# Nanobody substitutions against a Lachnoclostridium HEAT repeat protein

An asparagine in a loop between helices marks this site on a HEAT repeat domain-containing protein from Lachnoclostridium. The starting nanobody (VHH) meets it with CDR1 and CDR3, while CDR1 and CDR2 cover a neighbouring leucine-rich patch. All structures and binding changes here are computed predictions, not measurements.

Target: MKVQRKEGLSMFGIGGSTEEKMQHLVRKKQWEKLRGKYLYSDANTRICLAKACGDSKSDESVNLLLAILEGNEEEVQIAALSALGKVGTDHVTSTLHLLLEKVPSENSKLRDAVLNSLNQIRNR

Starting nanobody: QVQLVESGGGLVQVGGSLRLSCVVSGSNFALSSVGWYRQAPGKRREMVADITMLDKIKYAGSVKGRFTISRDNAKKTSYLQMNNVKPEDTGVYYCRLPRGRDYWGQGTQVTVSS

Computed backbone of the complex, before any changes:
Amino acid sequence: MKVQRKEGLSMFGIGGSTEEKMQHLVRKKQWEKLRGKYLYSDANTRICLAKACGDSKSDESVNLLLAILEGNEEEVQIAALSALGKVGTDHVTSTLHLLLEKVPSENSKLRDAVLNSLNQIRNR
Amino acid sequence: QVQLVESGGGLVQVGGSLRLSCVVSGSNFALSSVGWYRQAPGKRREMVADITMLDKIKYAGSVKGRFTISRDNAKKTSYLQMNNVKPEDTGVYYCRLPRGRDYWGQGTQVTVSS
């Protein structure tokens, strides 16, 4: 039997080999493969995709993260926002400010994630 | 669990107006793209209108200028305002969250009569 899981990821059912495959594809700039294989997958896989994109500062990484952010699960959206904080630029800042205006005030968890991403971009 | 519920369909006369609603639950609607699709009997389901999380809108050519898509993030609702309806607008109208895991509503019937 394979590596069962990394600590901290076992509850999501995602193996380390999936993360390694994504990181490899990001490093090789295989953006169309990443979109095709992972963008419409389950939530746990999309969280991994967001984290892998957070390791590469490029327009395509940002574009893929924005696509992941438009997904429908809050935990995936928060992961995408965290990754945008790591790799986003001034372009992303404008987008995040617009999103902050569109997130209802009662969703404090999501609003905090947007603000944290903005802070992270600012402090780099 | 994400659920989409359409309402507001019914019988409308040619040239008339109708407003459809799609209420979304179980999702953080504000960051989702939302689409409206329709299916006439014997035809494939087709896109009618789409609105992104940043309010960028696309329309099918056949409805441009007559239909208006909008959203209210606080109510987790998308609206499709149908004006100057034509017989070819008859069909079942579906809302959709197309990104990530694909979610569809059950549909609401619109029938245009002369």
């Amino acid at each position: 039997m394979k590596v069962q899981r990394k600590e901290g990821l076992s509850m999501f059912g995602i193996g380390g080999s999936t993360e390694e495959k994504m990181q490899h594809l990001v490093r090789k700039k295989q953006w169309e493969k990443l979109r095709g294989k992972y963008l419409y997958s389950d939530a746990n896989t999309r969280i991994c995709l967001a984290k892998a994109c957070g390791d590469s500062k490029s327009d395509e990484s940002v574009n893929l993260l924005l696509a992941i952010l438009e997904g429908n699960e809050e935990e995936v959206q928060i992961a995408a926002l965290s990754a945008l904080g790591k790799v986003g630029t001034d372009h992303v800042t404008s987008t995040l400010h617009l999103l902050l205006e569109k997130v209802p005030s009662e969703n404090s968890k999501l609003r905090d994630a947007v603000l944290n991403s903005l802070n992270q971009i600012r402090n780099r | 669990q994400v659920q989409l519920v359409e309402s507001g369909g019914g019988l409308v006369q040619v040239g008339g107006s109708l407003r459809l609603s799609c209420v979304v639950s179980g999702s953080n609607f504000a960051l989702s793209s939302v689409g409206w699709y329709r299916q006439a009997p014997g035809k494939r389901r087709e896109m009618v209108a789409d609105i992104t999380m940043l309010d960028k809108i696309k329309y099918a050519g056949s409805v441009k200028g007559r239909f208006t898509i909008s959203r209210d993030n606080a109510k987790k609702t998308s609206y499709l305002q149908m004006n100057n309806v034509k017989p070819e607008d008859t069909g079942v109208y579906y809302c959709r969250l197309p990104r990530g895991r694909d979610y569809w509503g059950q549909g609401t019937q619109v029938t245009v009569s002369s």

Numbering runs sequentially along each chain, without an antibody scheme. Each mutant is compared with the template, the best design so far.

## L54F

In CDR2, L54 rests against target L99. With phenylalanine here, predicted affinity falls. The ring touches target T95 instead, and CDR1 loses contacts with target L69, N72 and V103, suggesting that the extra bulk shifts the nanobody.

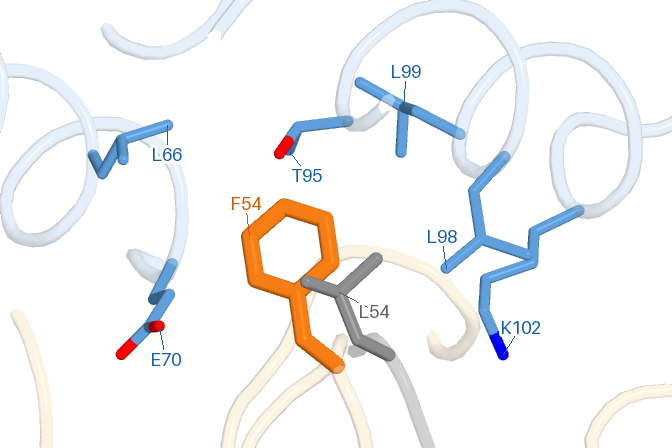
L54F near target T95, L98 and L99, with the old side chain gray, the new one orange and target residues blue. Here and below, any dashes link polar atoms that lie close in one sampled model; the text counts only contacts that most of the models share.

## L31K

Lysine replaces CDR1 residue L31, which sits among target L69, Q77, L99 and L110. The mutant is expected to be a far weaker binder. It cannot be placed reliably on the target, plausibly because burying a charge in this mostly hydrophobic pocket is costly.

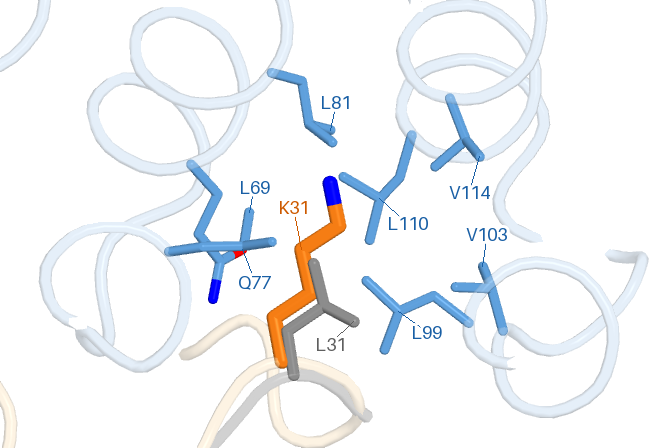
L31K laid onto the template's pose, among target L69, Q77, L99 and L110.

## S27L and L31F

Both substitutions lie in CDR1, where S27 hydrogen-bonds to the backbone of target N72 and L31 occupies the pocket. Predicted affinity is about the same, and the template stays. F31 reaches further, to target V103 and V114, while L27 trades the hydrogen bond for packing against N72. CDR3 loses contacts with target N72 and E73, so gains and losses may cancel.

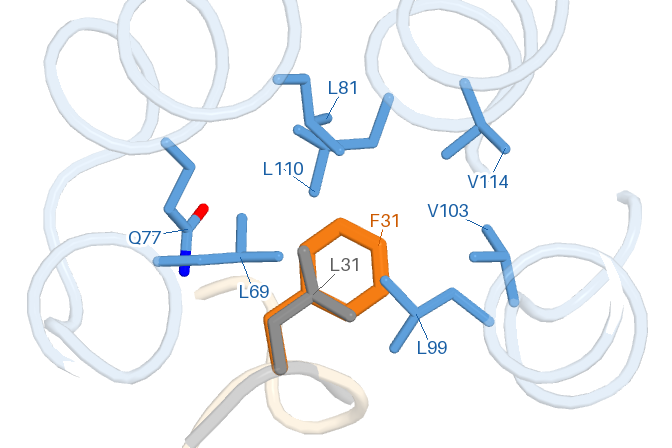
L31F among target L69, L99, V103, L110 and V114.

## G100S

G100 in CDR3 only grazes target L39, Y40 and R46. The serine mutant is predicted to bind more weakly. S100 merely brushes Y40, and the nanobody loses the S27 hydrogen bond and the contact between its framework N73 and target P104. In this loop context, serine seems to offer nothing in return.

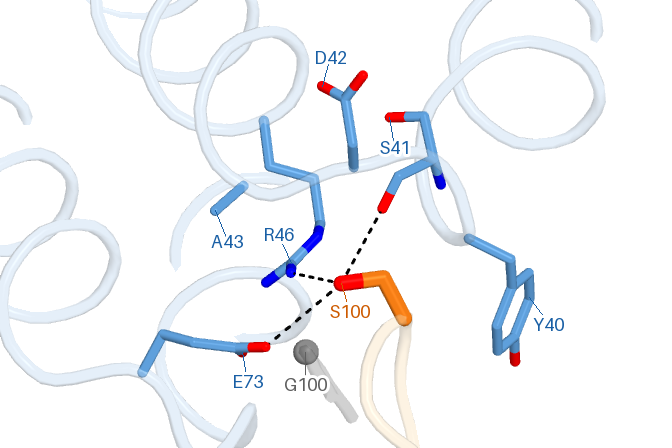
G100S near target Y40, R46 and E73, with the old nanobody laid onto the new pose.

## S32F

S32 in CDR1 lightly touches target E70, G71, N72 and Q77. When it becomes phenylalanine, the modelled interface deteriorates. The ring lies against N72, but nanobody S27 and S33 lose their hydrogen bonds and M53 leaves target L99. A large side chain probably crowds this polar spot.

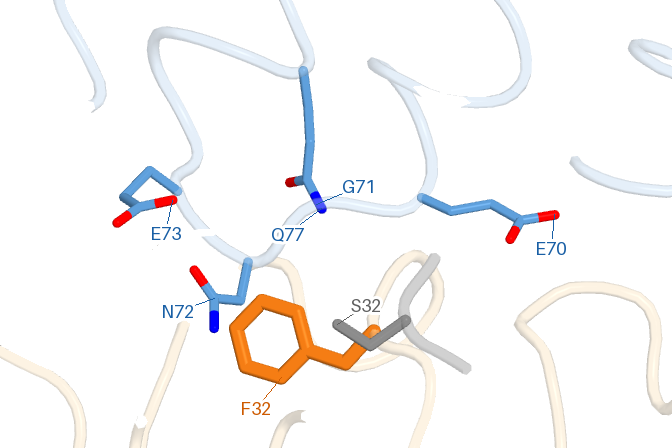
S32F beside target E70, G71, N72 and Q77.

## L54D

Aspartate takes the place of the CDR2 leucine that contacts target L99. Predicted affinity falls sharply, and no trustworthy pose emerges. A carboxylate is likely a poor partner for the target's leucines, which cannot replace the water it would shed.

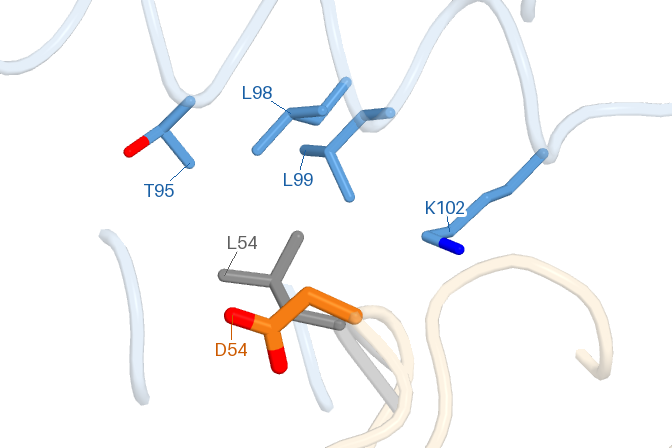
L54D laid onto the template's pose, near target T95, L98, L99 and K102.

## M53I and Y103H

M53 in CDR2 lies across target L69, E70 and L99, while Y103 in CDR3 touches target N72 and hydrogen-bonds to E73. The double mutant is predicted to bind far more weakly. Its pose is too uncertain for contacts to explain the loss, and neither substitution can be singled out.

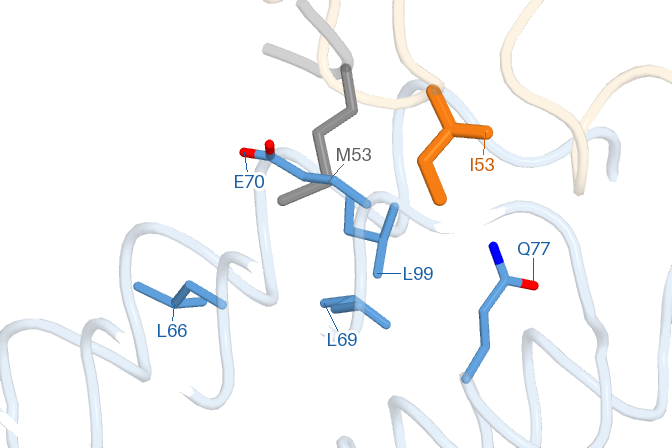
M53I near target L66, L69, E70 and L99.

## L97R and R101E

These CDR3 residues both meet target N72, L97 by packing and R101 through a backbone hydrogen bond. Replacing them gives a binder that is expected to be weaker. R97 still touches N72, but E101 loses the bond and sits near target E73. Repulsion between the acids may contribute, although neither substitution is tested alone.

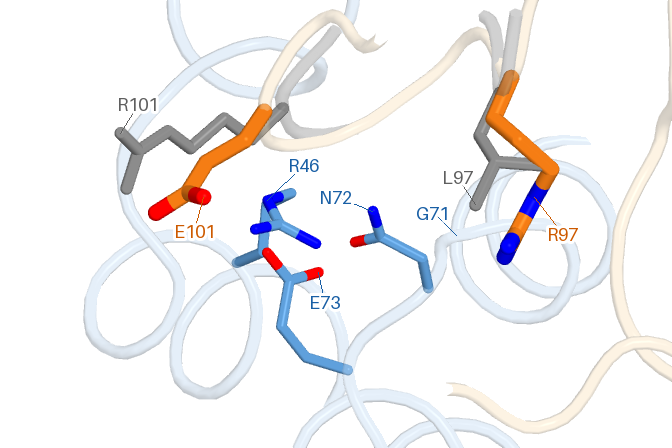
L97R and R101E near target R46, N72 and E73.

## L31I

The CDR1 leucine in the pocket of target L69, Q77, L99 and L110 becomes isoleucine. Predicted affinity holds roughly steady, and the template is retained. I31 touches the same residues, suggesting that the pocket tolerates different branching at equal size.

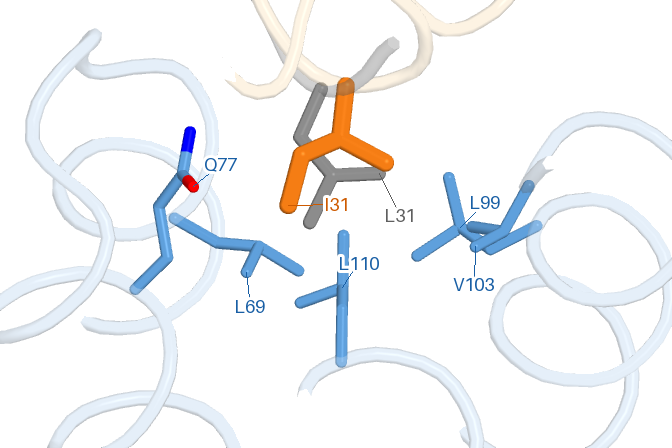
L31I among target L69, Q77, L99 and L110.

## S27T

Threonine adds a methyl group to CDR1 residue S27, which bonds to the backbone of target N72. The modelled interface deteriorates. The hydrogen bond moves to the backbone of target E73, and nanobody L97 loses touch with N72, perhaps because the loops shift to fit the branch.

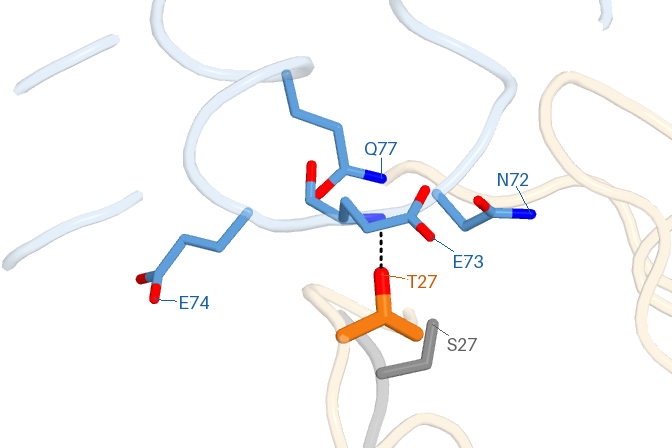
S27T beside target N72, E73, E74 and Q77.

## M53W

Tryptophan replaces the CDR2 methionine spanning target L69, E70 and L99, and predicted affinity falls. W53 hydrogen-bonds to E70 and touches target T95 and L99, but gives up L69, while nanobody L54 comes away from L99. The rigid ring seems to fit less well than a flexible chain.

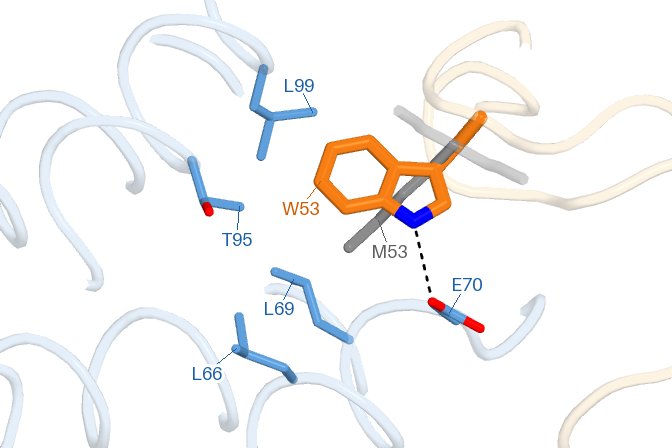
M53W near target L69, E70, T95 and L99.

## R101K

R101 in CDR3 bonds to target N72 through its backbone. Lysine leaves predicted binding essentially unchanged and is not kept. The bond persists, as suits an interaction made by the main chain.

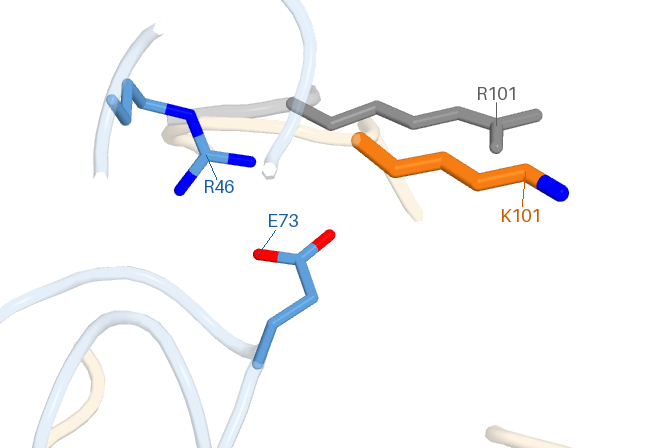
R101K near target R46 and E73.

## L31F

Phenylalanine alone now replaces the CDR1 leucine that contacts target L69, Q77, L99 and L110. Predicted affinity rises, and this mutant becomes the template. F31 keeps those contacts and adds target V103 and V114, apparently filling the pocket more completely. This suggests that S27L offsets the benefit in the earlier pair.

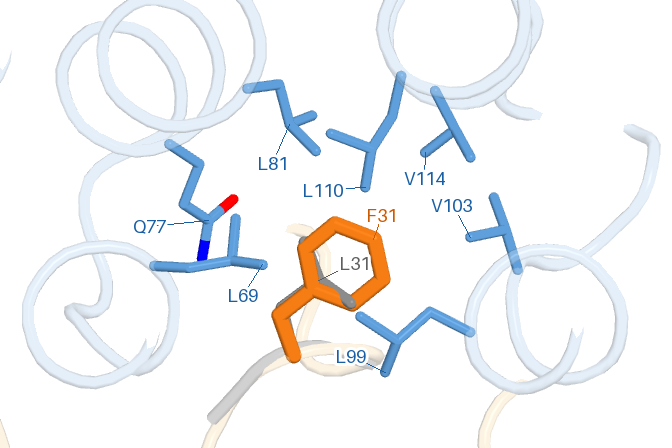
L31F among target L69, Q77, L99, V103, L110 and V114.

## N28T

N28 in CDR1 hydrogen-bonds to target Q77 and touches L110. The threonine mutant is predicted to bind more tightly, so N28T joins L31F in the template. T28 preserves the Q77 bond and leans on target E74 instead of L110. Its compact, branched shape may suit the pocket's polar rim.

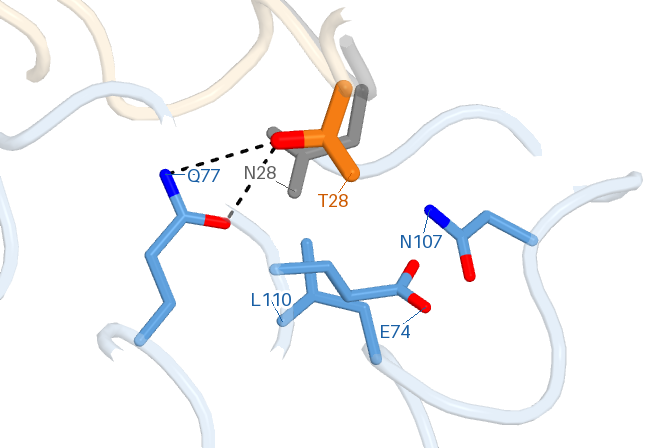
N28T near target E74, Q77 and L110.

## F31I and M53A

These substitutions shrink F31, in the target's pocket, and M53, which covers target L69, E70 and L99. The mutant is expected to be a weaker binder and is set aside. I31 no longer reaches target V103 or V114, and A53 only skims L99 and K102. Lost hydrophobic packing is the likely cause, though each substitution's share is unknown.

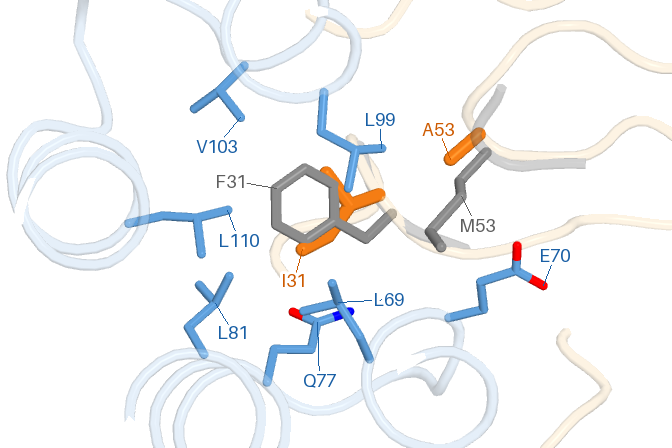
F31I and M53A near target L69, E70, L99, V103 and L110.

## G100S and R101P

In the template's CDR3, G100 makes faint contact with target L39, Y40, S41 and R46, and the R101 backbone bonds to target N72. With serine and proline here, the modelled interface improves, and both are kept.

S100 hydrogen-bonds to the backbone of target L39, rests against R46, and uses its own backbone to bond with R46 and N72. P101 retains the N72 bond and touches target E73. Nanobody P98 gains a backbone bond to N72, and R99 shifts its packing from target E70 to Y40. Since G100S alone lowers predicted affinity in the starting design, proline may shape the loop so that serine can engage. R101P is never tested alone.

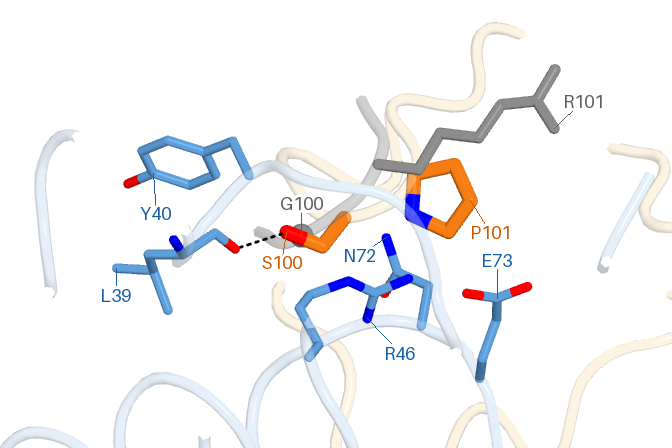
G100S and R101P beside target L39, Y40, R46, N72 and E73.

## N28T, L31F, G100S and R101P together

The best design carries these four substitutions and is predicted to bind far more tightly than the start, with a confidently modelled interface.

Final nanobody: QVQLVESGGGLVQVGGSLRLSCVVSGSTFAFSSVGWYRQAPGKRREMVADITMLDKIKYAGSVKGRFTISRDNAKKTSYLQMNNVKPEDTGVYYCRLPRSPDYWGQGTQVTVSS

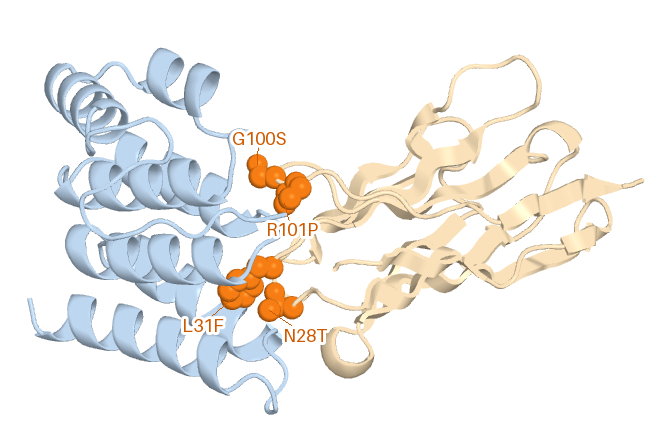
The final complex, with the target pale blue, the nanobody pale orange and the substituted side chains as orange spheres.

The predictions favor a hydrophobic anchor at nanobody position 31, where phenylalanine does best of the residues tried, flanked by flexible M53 and aliphatic L54. Around it they favor small polar residues: serine at 27, T28 bonding to target Q77, S32 to target N72 and S33 to target E70. Nanobody D55 pairs with target K102, although no mutant tests that salt bridge. In CDR3, they favor S100 together with P101, in a loop that holds target N72 through backbone hydrogen bonds.

They disfavor lysine at 31, aspartate at 54 and aromatic bulk at 32, 53 or 54. An acid at 101, next to target E73, is probably also worth avoiding.